# Interface mutations in a nanobody directed at an ABM domain-containing protein

The target was an ABM domain-containing protein, with the sequence: MTVIVAGKVYVDPEKRDRYVEGHQVIVEKARAHPGCLDVVISADTLEPGRVNIFEYWESEEVLNAWRAISPRPTYSAEIRDGEVFKHRVSYSGPPFD

The starting nanobody, numbered sequentially along its chain, was: EVQLVESGGGLVKPGGSLRLSCAASGFTFSDYPMFWFRQAPGKEREFVSAISEEGKAVYADSVKGRFTISRDNAKNSLYLQMNSLRAEDTAVYYCVTMKDEDDKLEQYWGQGTLVTVSS

The two are predicted to dock like this:
């Protein structure tokens, strides 16, 4: 069963872009990780302090393996708020069917 | 060129043990994490175990307590000790890594070794 981890976190708007850049290496490694389908950590186009998170994994077990062995980001900032959820996916199909 | 060669598969009765090996070459083995994945006939591949560069081990729930992953950096070898084998462990087992290639991480998969658990 595939898993999506998605949502948003809020950091100091003055630190947000550096926070996103500090995850570049971790995103590269995550995308190369066996069992990773995709990972995105990106700045929001509308809210200056918001970072959007999307992770897509073949299974919860590969996600857990990644979390256990992943590197730490090169820059981190205090997370002021956020809403990130794990979704266990029962079906994936074309977006317009 | 990165090469990963699995060995040690075979036919074993339920409750038995096997030790899988993976000989690695073409890269600095100690710098990269190593993985075991498996694929049973007619099923999607699934994660079995991982071991970090520093030796931290992680297991799928279905194998935890029965399988032990280890690495020997001096011999460029990855191992999977499989105890208390069950019919559902029947699969082709793959040695896997990810490695930098021209500033891009790529996955490398071995050819696999067949493990059959049957009466």
């Amino acid at each position: 069963m595939t898993v999506i981890v998605a949502g948003k976190v809020y950091v100091d708007p003055e630190k947000r872009d550096r926070y996103v850049e500090g995850h570049q290496v971790i995103v590269e490694k995550a995308r190369a990780h066996p069992g990773c389908l995709d990972v995105v950590i990106s700045a929001d186009t509308l809210e200056p302090g918001r970072v959007n998170i999307f992770e897509y994994w073949e299974s919860e077990e590969v996600l857990n393996a990644w979390r256990a062995i992943s590197p730490r980001p090169t820059y981190s900032a205090e997370i002021r708020d956020g809403e990130v959820f794990k979704h266990r996916v029962s079906y994936s199909g074309p977006p317009f069917d | 060129e990165v090469q990963l060669v699995e060995s040690g598969g075979g036919l074993v009765k339920p409750g038995g043990s096997l030790r899988l090996s993976c000989a690695a070459s073409g890269f600095t083995f100690s710098d990269y994490p190593m993985f075991w994945f498996r694929q049973a006939p007619g099923k999607e591949r699934e994660f079995v175990s991982a071991i970090s560069e520093e030796g931290k081990a992680v297991y799928a729930d279905s194998v935890k307590g029965r399988f032990t992953i280890s690495r020997d950096n001096a011999k460029n070898s990855l191992y999977l000790q499989m105890n208390s084998l069950r019919a559902e462990d029947t699969a082709v087992y793959y040695c896997v890594t990810m490695k930098d290639e021209d500033d891009k991480l790529e996955q490398y998969w071995g050819q696999g070794t067949l493990v059959t658990v049957s009466s």

All structures and changes in binding were computed rather than measured, and reflect how a prediction judged each mutant's interface.

1. If the binder took on Gln107→Asn in CDR3, its engagement with the target was expected to be enhanced. Both amides hydrogen-bonded to the backbone of target Ala32 and lay against target Pro34, while binder Met98 now also reached target Lys29. Asparagine, one methylene shorter, may have let the loop sit more snugly. This mutant became the current lead.

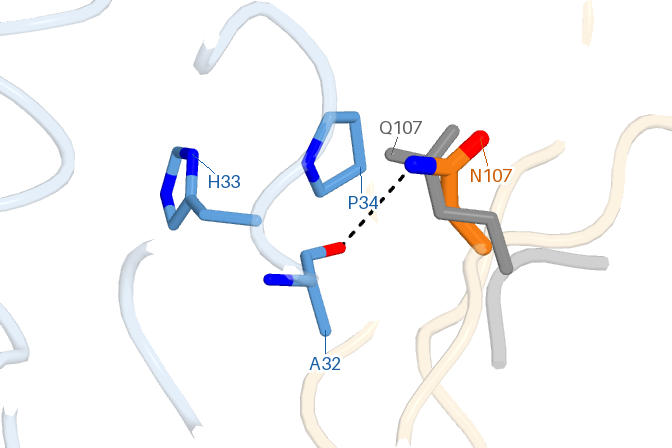
Gln107→Asn beside target Ala32, His33 and Pro34, with the old side chain in gray, the new one in orange and target residues in blue. Each close-up shows one of several predicted models, with close polar atoms joined by dashes; the text counts only contacts that most of the models share.

2. When Lys56→Met in CDR2 and Leu105→Tyr in CDR3 were introduced, the modelled complex was tighter. Position 56 exchanged a hydrogen bond to the backbone of target Ala68 for nonpolar contact with Ala68 and Ile69. Tyr105 rested, as leucine had, on the target helix bearing Glu28, Lys29 and Ala32. This comparison alone could not apportion the gain, and both mutations were carried forward.

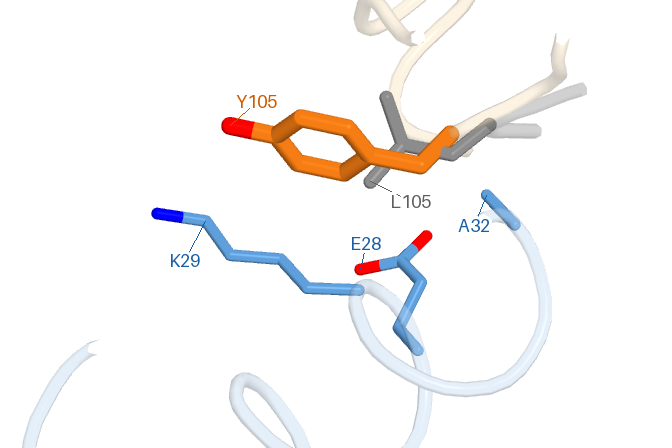
Leu105→Tyr beside target Glu28, Lys29 and Ala32.

3. When Tyr105→Leu was introduced into the current lead, predicted binding was weakened. Leucine still met target Glu28, Lys29 and Ala32, so the broader ring presumably covered that helical surface better in this background. Tyr105 was retained.

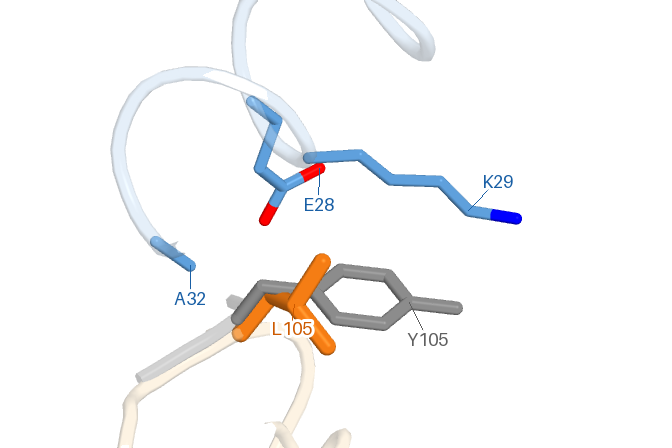
Tyr105→Leu beside target Glu28, Lys29 and Ala32.

4. Predicted engagement of the target by the Phe35→Gly mutant waned sharply. In the current lead, this CDR1 ring lay against target His33 and Pro34, in a loop, and Ile69, in a helix. With glycine, the binder could not be placed reliably, probably because the nonpolar bridge between these elements was gone. Phe35 stayed.

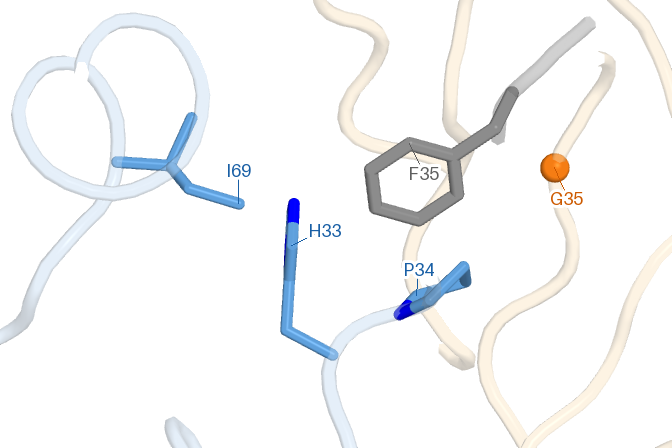
Phe35→Gly with target His33, Pro34 and Ile69.

5. For the Met98→Gln mutant in CDR3, computed binding showed a large loss relative to the current lead. Methionine had contacted target Lys29, Ala32, His33 and Pro34, whereas the mutant had no well-defined binding mode and was set aside. As the two side chains are similar in length, the cost of burying a polar amide was a plausible cause.

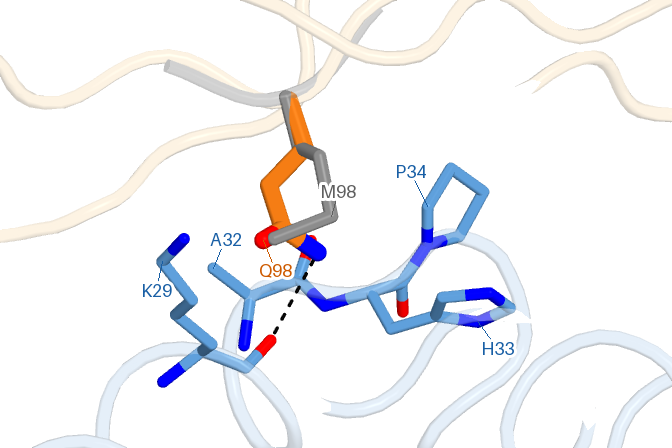
Met98→Gln with target Lys29, Ala32, His33 and Pro34.

6. If the binder took on Phe35→Tyr and, in CDR3, Val96→Met, its engagement was expected to be severely impaired. Tyr35 hydrogen-bonded to target His33 but left Pro34 and Ile69, while Met96 stayed on target Pro34. Binder Pro33 gained contact with target Ile69, but binder Phe37 and Met98 parted from target Val62 and Pro34, respectively, and the salt bridge from binder Arg45 to target Glu58 broke. Added bulk at either position may have displaced the binder, and neither mutation was kept.

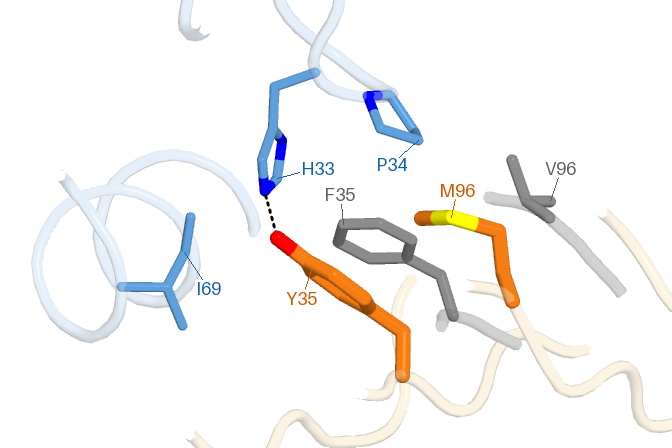
Phe35→Tyr and Val96→Met with target His33, Pro34 and Ile69.

7. When Pro33→Val in CDR1 and Asp103→Arg in CDR3 were introduced, the predicted complex was much weaker. Val33 settled against target Ile69 and Arg103 formed a salt bridge with target Glu28, partners that the original residues had only grazed. These apparently favorable contacts did not explain the loss. The current lead was unchanged.

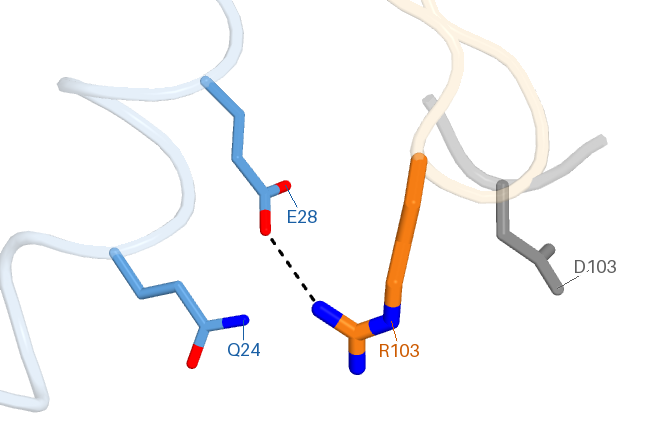
Asp103→Arg near target Gln24 and Glu28.

8. When Met56→Ser and Asn107→Arg were introduced into the current lead, modelled binding was greatly weakened. Serine gave up the contacts with target Ala68 and Ile69, although binder Pro33 now met the latter. Arg107 hydrogen-bonded to the target backbone at Arg31, Ala32, His33 and Cys36, and leaned on Ala32 and Pro34. The lost nonpolar contact, or the cost of accommodating a large charged group, may have outweighed those bonds. The pair was dropped.

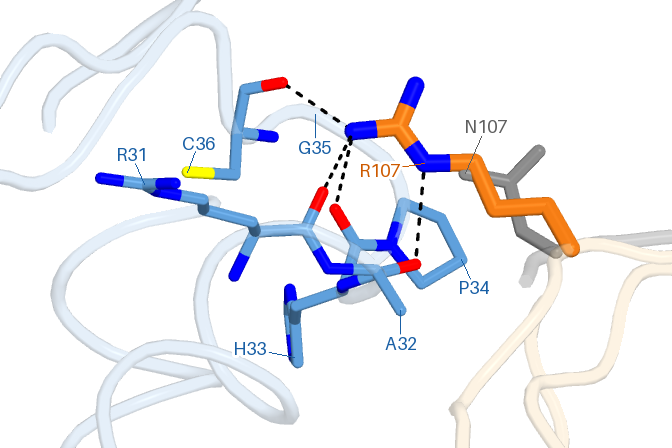
Asn107→Arg beside target Arg31, Ala32, His33, Pro34, Gly35 and Cys36.

9. Computed engagement of the target by the Asn107→Gly mutant fell steeply. Glycine merely brushed target Ala32, losing both the hydrogen bond and the contact with target Pro34, and binder Tyr105 also came away from Ala32. The asparagine, which was retained, thus appeared to anchor this stretch of CDR3.

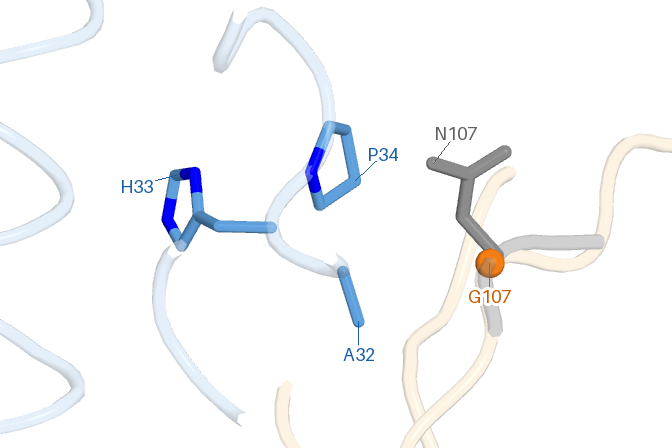
Asn107→Gly with target Ala32, His33 and Pro34.

10. Binding was examined for Met98→Ala combined with Tyr105→Leu, and the prediction was a loss relative to the current lead. Of methionine's target partners, Ala98 kept only Ala32, while Leu105 met target Glu28 and Arg31 but no longer Lys29 or Ala32. Since Tyr105→Leu had been unfavorable alone, the share due to alanine was uncertain. Neither was adopted.

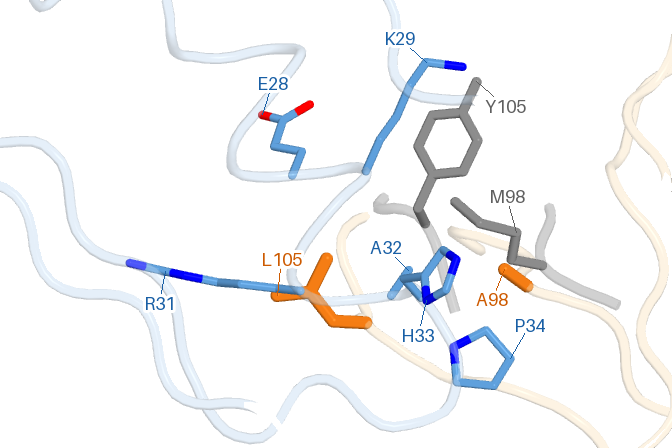
Met98→Ala and Tyr105→Leu with target Glu28, Lys29, Arg31, Ala32, His33 and Pro34.

11. If the binder took on Phe35→Arg and Asn107→Gln, its engagement was predicted to be badly impaired. No dependable arrangement of the complex emerged, and the mutant was discarded. Glutamine had bonded to target Ala32 in the starting design, so the likelier cause was arginine, which put a charge where the ring had covered target His33, Pro34 and Ile69.

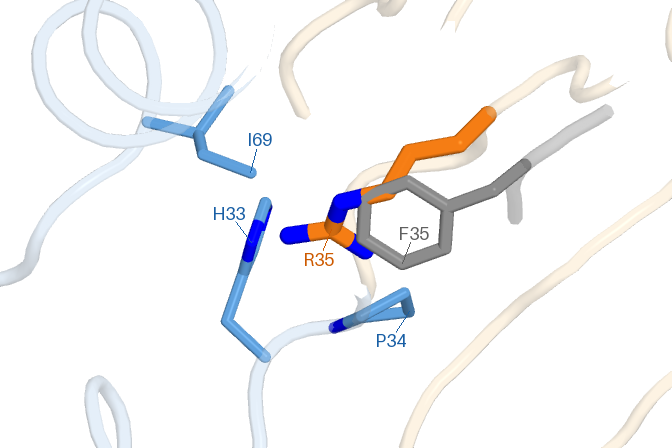
Phe35→Arg with target His33, Pro34 and Ile69.

12. When Val96→Lys and Tyr105→Trp were introduced, the computed complex was far weaker. Valine had rested on target Pro34 and tyrosine on target Glu28, Lys29 and Ala32, but the mutant's position was too uncertain to assign contacts. A long, charged lysine would probably fit poorly against the proline, although its effect was not isolated. The current lead stood.

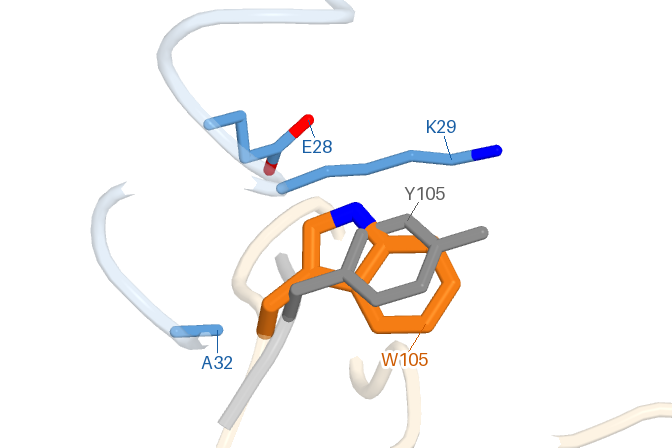
Tyr105→Trp, with the mutant laid onto the earlier design's pose, beside target Glu28, Lys29 and Ala32.

13. When Phe35→Pro and Val96→Leu were introduced into the current lead, predicted binding was drastically weakened. The binder found no convincing orientation, and both mutations were rejected. Proline removed the aromatic contact with target His33, Pro34 and Ile69 and may have distorted the backbone, while leucine may have crowded target Pro34.

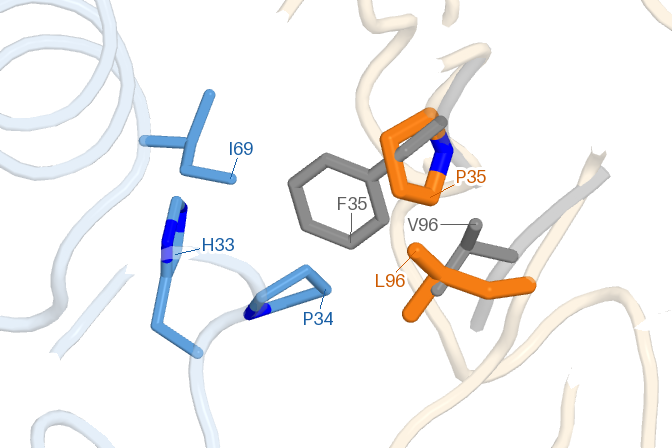
Phe35→Pro and Val96→Leu, laid onto the earlier design's pose, with target His33, Pro34 and Ile69.

14. With Val58→Ala in CDR2 and Tyr105→Trp, modelled engagement of the target persisted almost unchanged. Ala58 still touched target Ala65, and Trp105 kept target Glu28 and Lys29 but not Ala32. Binder Pro33 gained target Ile69, while binder Phe37 lost target Val62. Unless their effects cancelled, both mutations were tolerated, which pointed further to Lys96 in mutant 12. The current lead was not replaced.

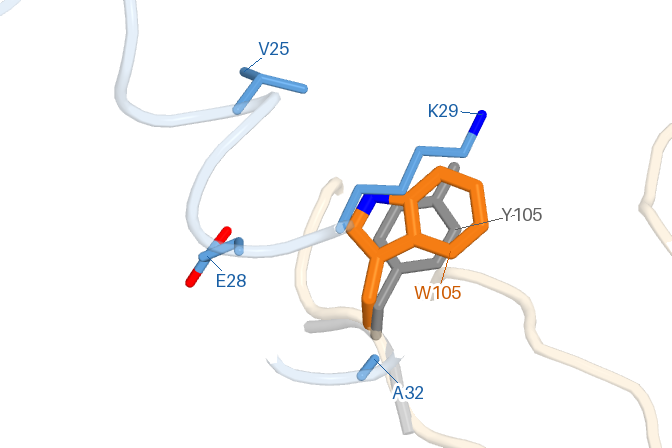
Tyr105→Trp beside target Val25, Glu28, Lys29 and Ala32.

15. For Val58→Gly together with Asn107→Val, the computed result was a large loss of binding relative to the current lead. No trustworthy structure of the complex was obtained, and the pair was abandoned. Glycine had no side chain to offer target Ala65, and valine's could not hydrogen-bond to target Ala32, so either could have contributed.

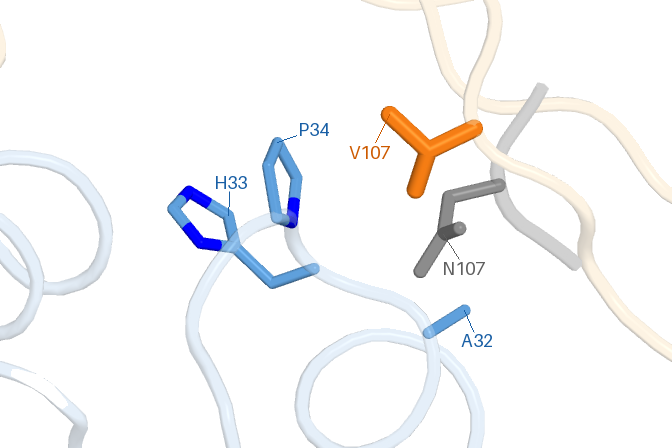
Asn107→Val with target Ala32, His33 and Pro34.

16. If the binder took on Lys99→Ala and Tyr105→Leu, both in CDR3, its engagement was expected to be enhanced. Neither residue at position 99 made lasting contact with the target, and Leu105 kept target Glu28, Lys29 and Ala32. Binder Pro33 gained target Ile69, while binder Met98 lost target Pro34. Because Tyr105→Leu alone had been unfavorable in mutant 3, the gain was attributable to Lys99→Ala, perhaps acting indirectly through loop shape or charge. This double mutant became the current lead.

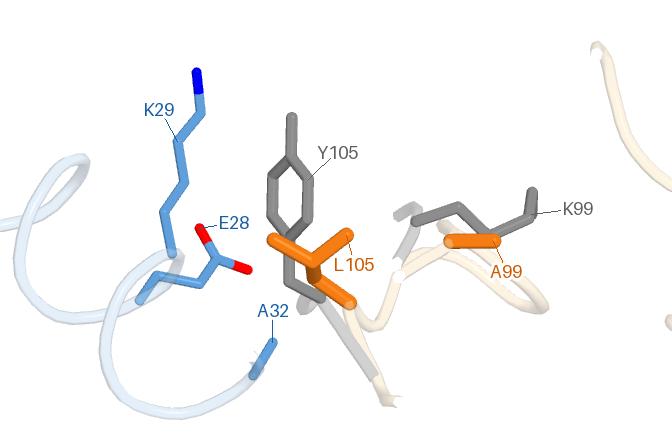
Tyr105→Leu and Lys99→Ala with target Glu28, Lys29 and Ala32.

17. When Met56→Val was introduced, the predicted strength of the complex was essentially no different. Methionine had lain against target Ala68 and Ile69, whereas valine only skimmed Ile69, suggesting that this contact added little here. Met56 was kept.

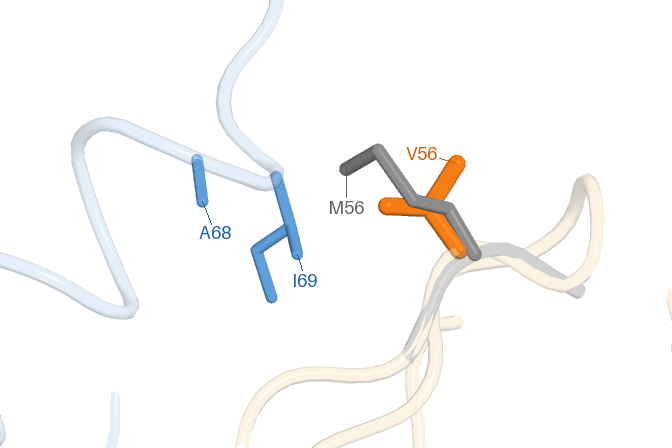
Met56→Val beside target Ala68 and Ile69.

The best design overall was mutant 16, which differed from the start by Lys56→Met, Lys99→Ala and Gln107→Asn. Its interface was modelled with confidence, and its predicted binding was far better than that of the starting nanobody. Its sequence was: EVQLVESGGGLVKPGGSLRLSCAASGFTFSDYPMFWFRQAPGKEREFVSAISEEGMAVYADSVKGRFTISRDNAKNSLYLQMNSLRAEDTAVYYCVTMADEDDKLENYWGQGTLVTVSS

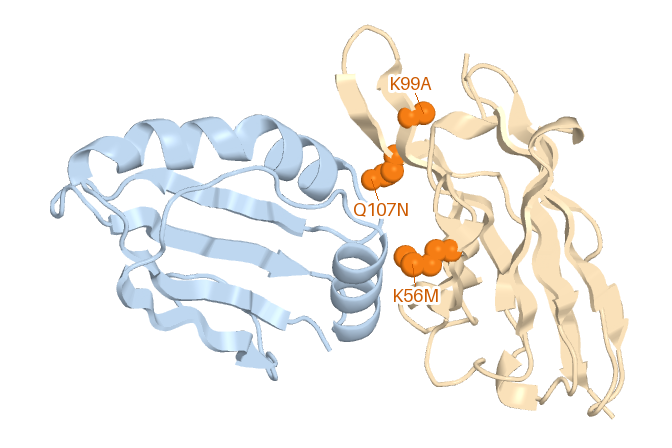
The whole final complex, with the target in pale blue, the binder in pale orange and the side chains that differ from the start as orange spheres.

The predictions favored a largely nonpolar binder surface fitted around target Ala32, His33 and Pro34. At its center were Phe35, whose ring also reached target Ile69, a compact Val96 and a flexible, nonpolar Met98, with the short amide of Asn107 bonded to the target backbone. Val96 was only ever changed alongside another residue, so its requirement was less certain. Among the framework residues, which were not varied, Phe37 and Phe47 covered the helix around target Val62, and Arg45 paired with target Glu58.

The surrounding positions appeared more permissive. Methionine or valine served at binder position 56, valine or alanine at 58, and leucine or an aromatic ring at 105, although tyrosine was preferred to leucine while Lys99 was present. Alanine was favored over lysine at 99 despite making no steady contact. The predictions argued against replacing Phe35, adding charge or bulk at 96, placing a polar amide at 98 or losing the amide at 107, and additional hydrogen bonds or salt bridges did not by themselves signal a better design.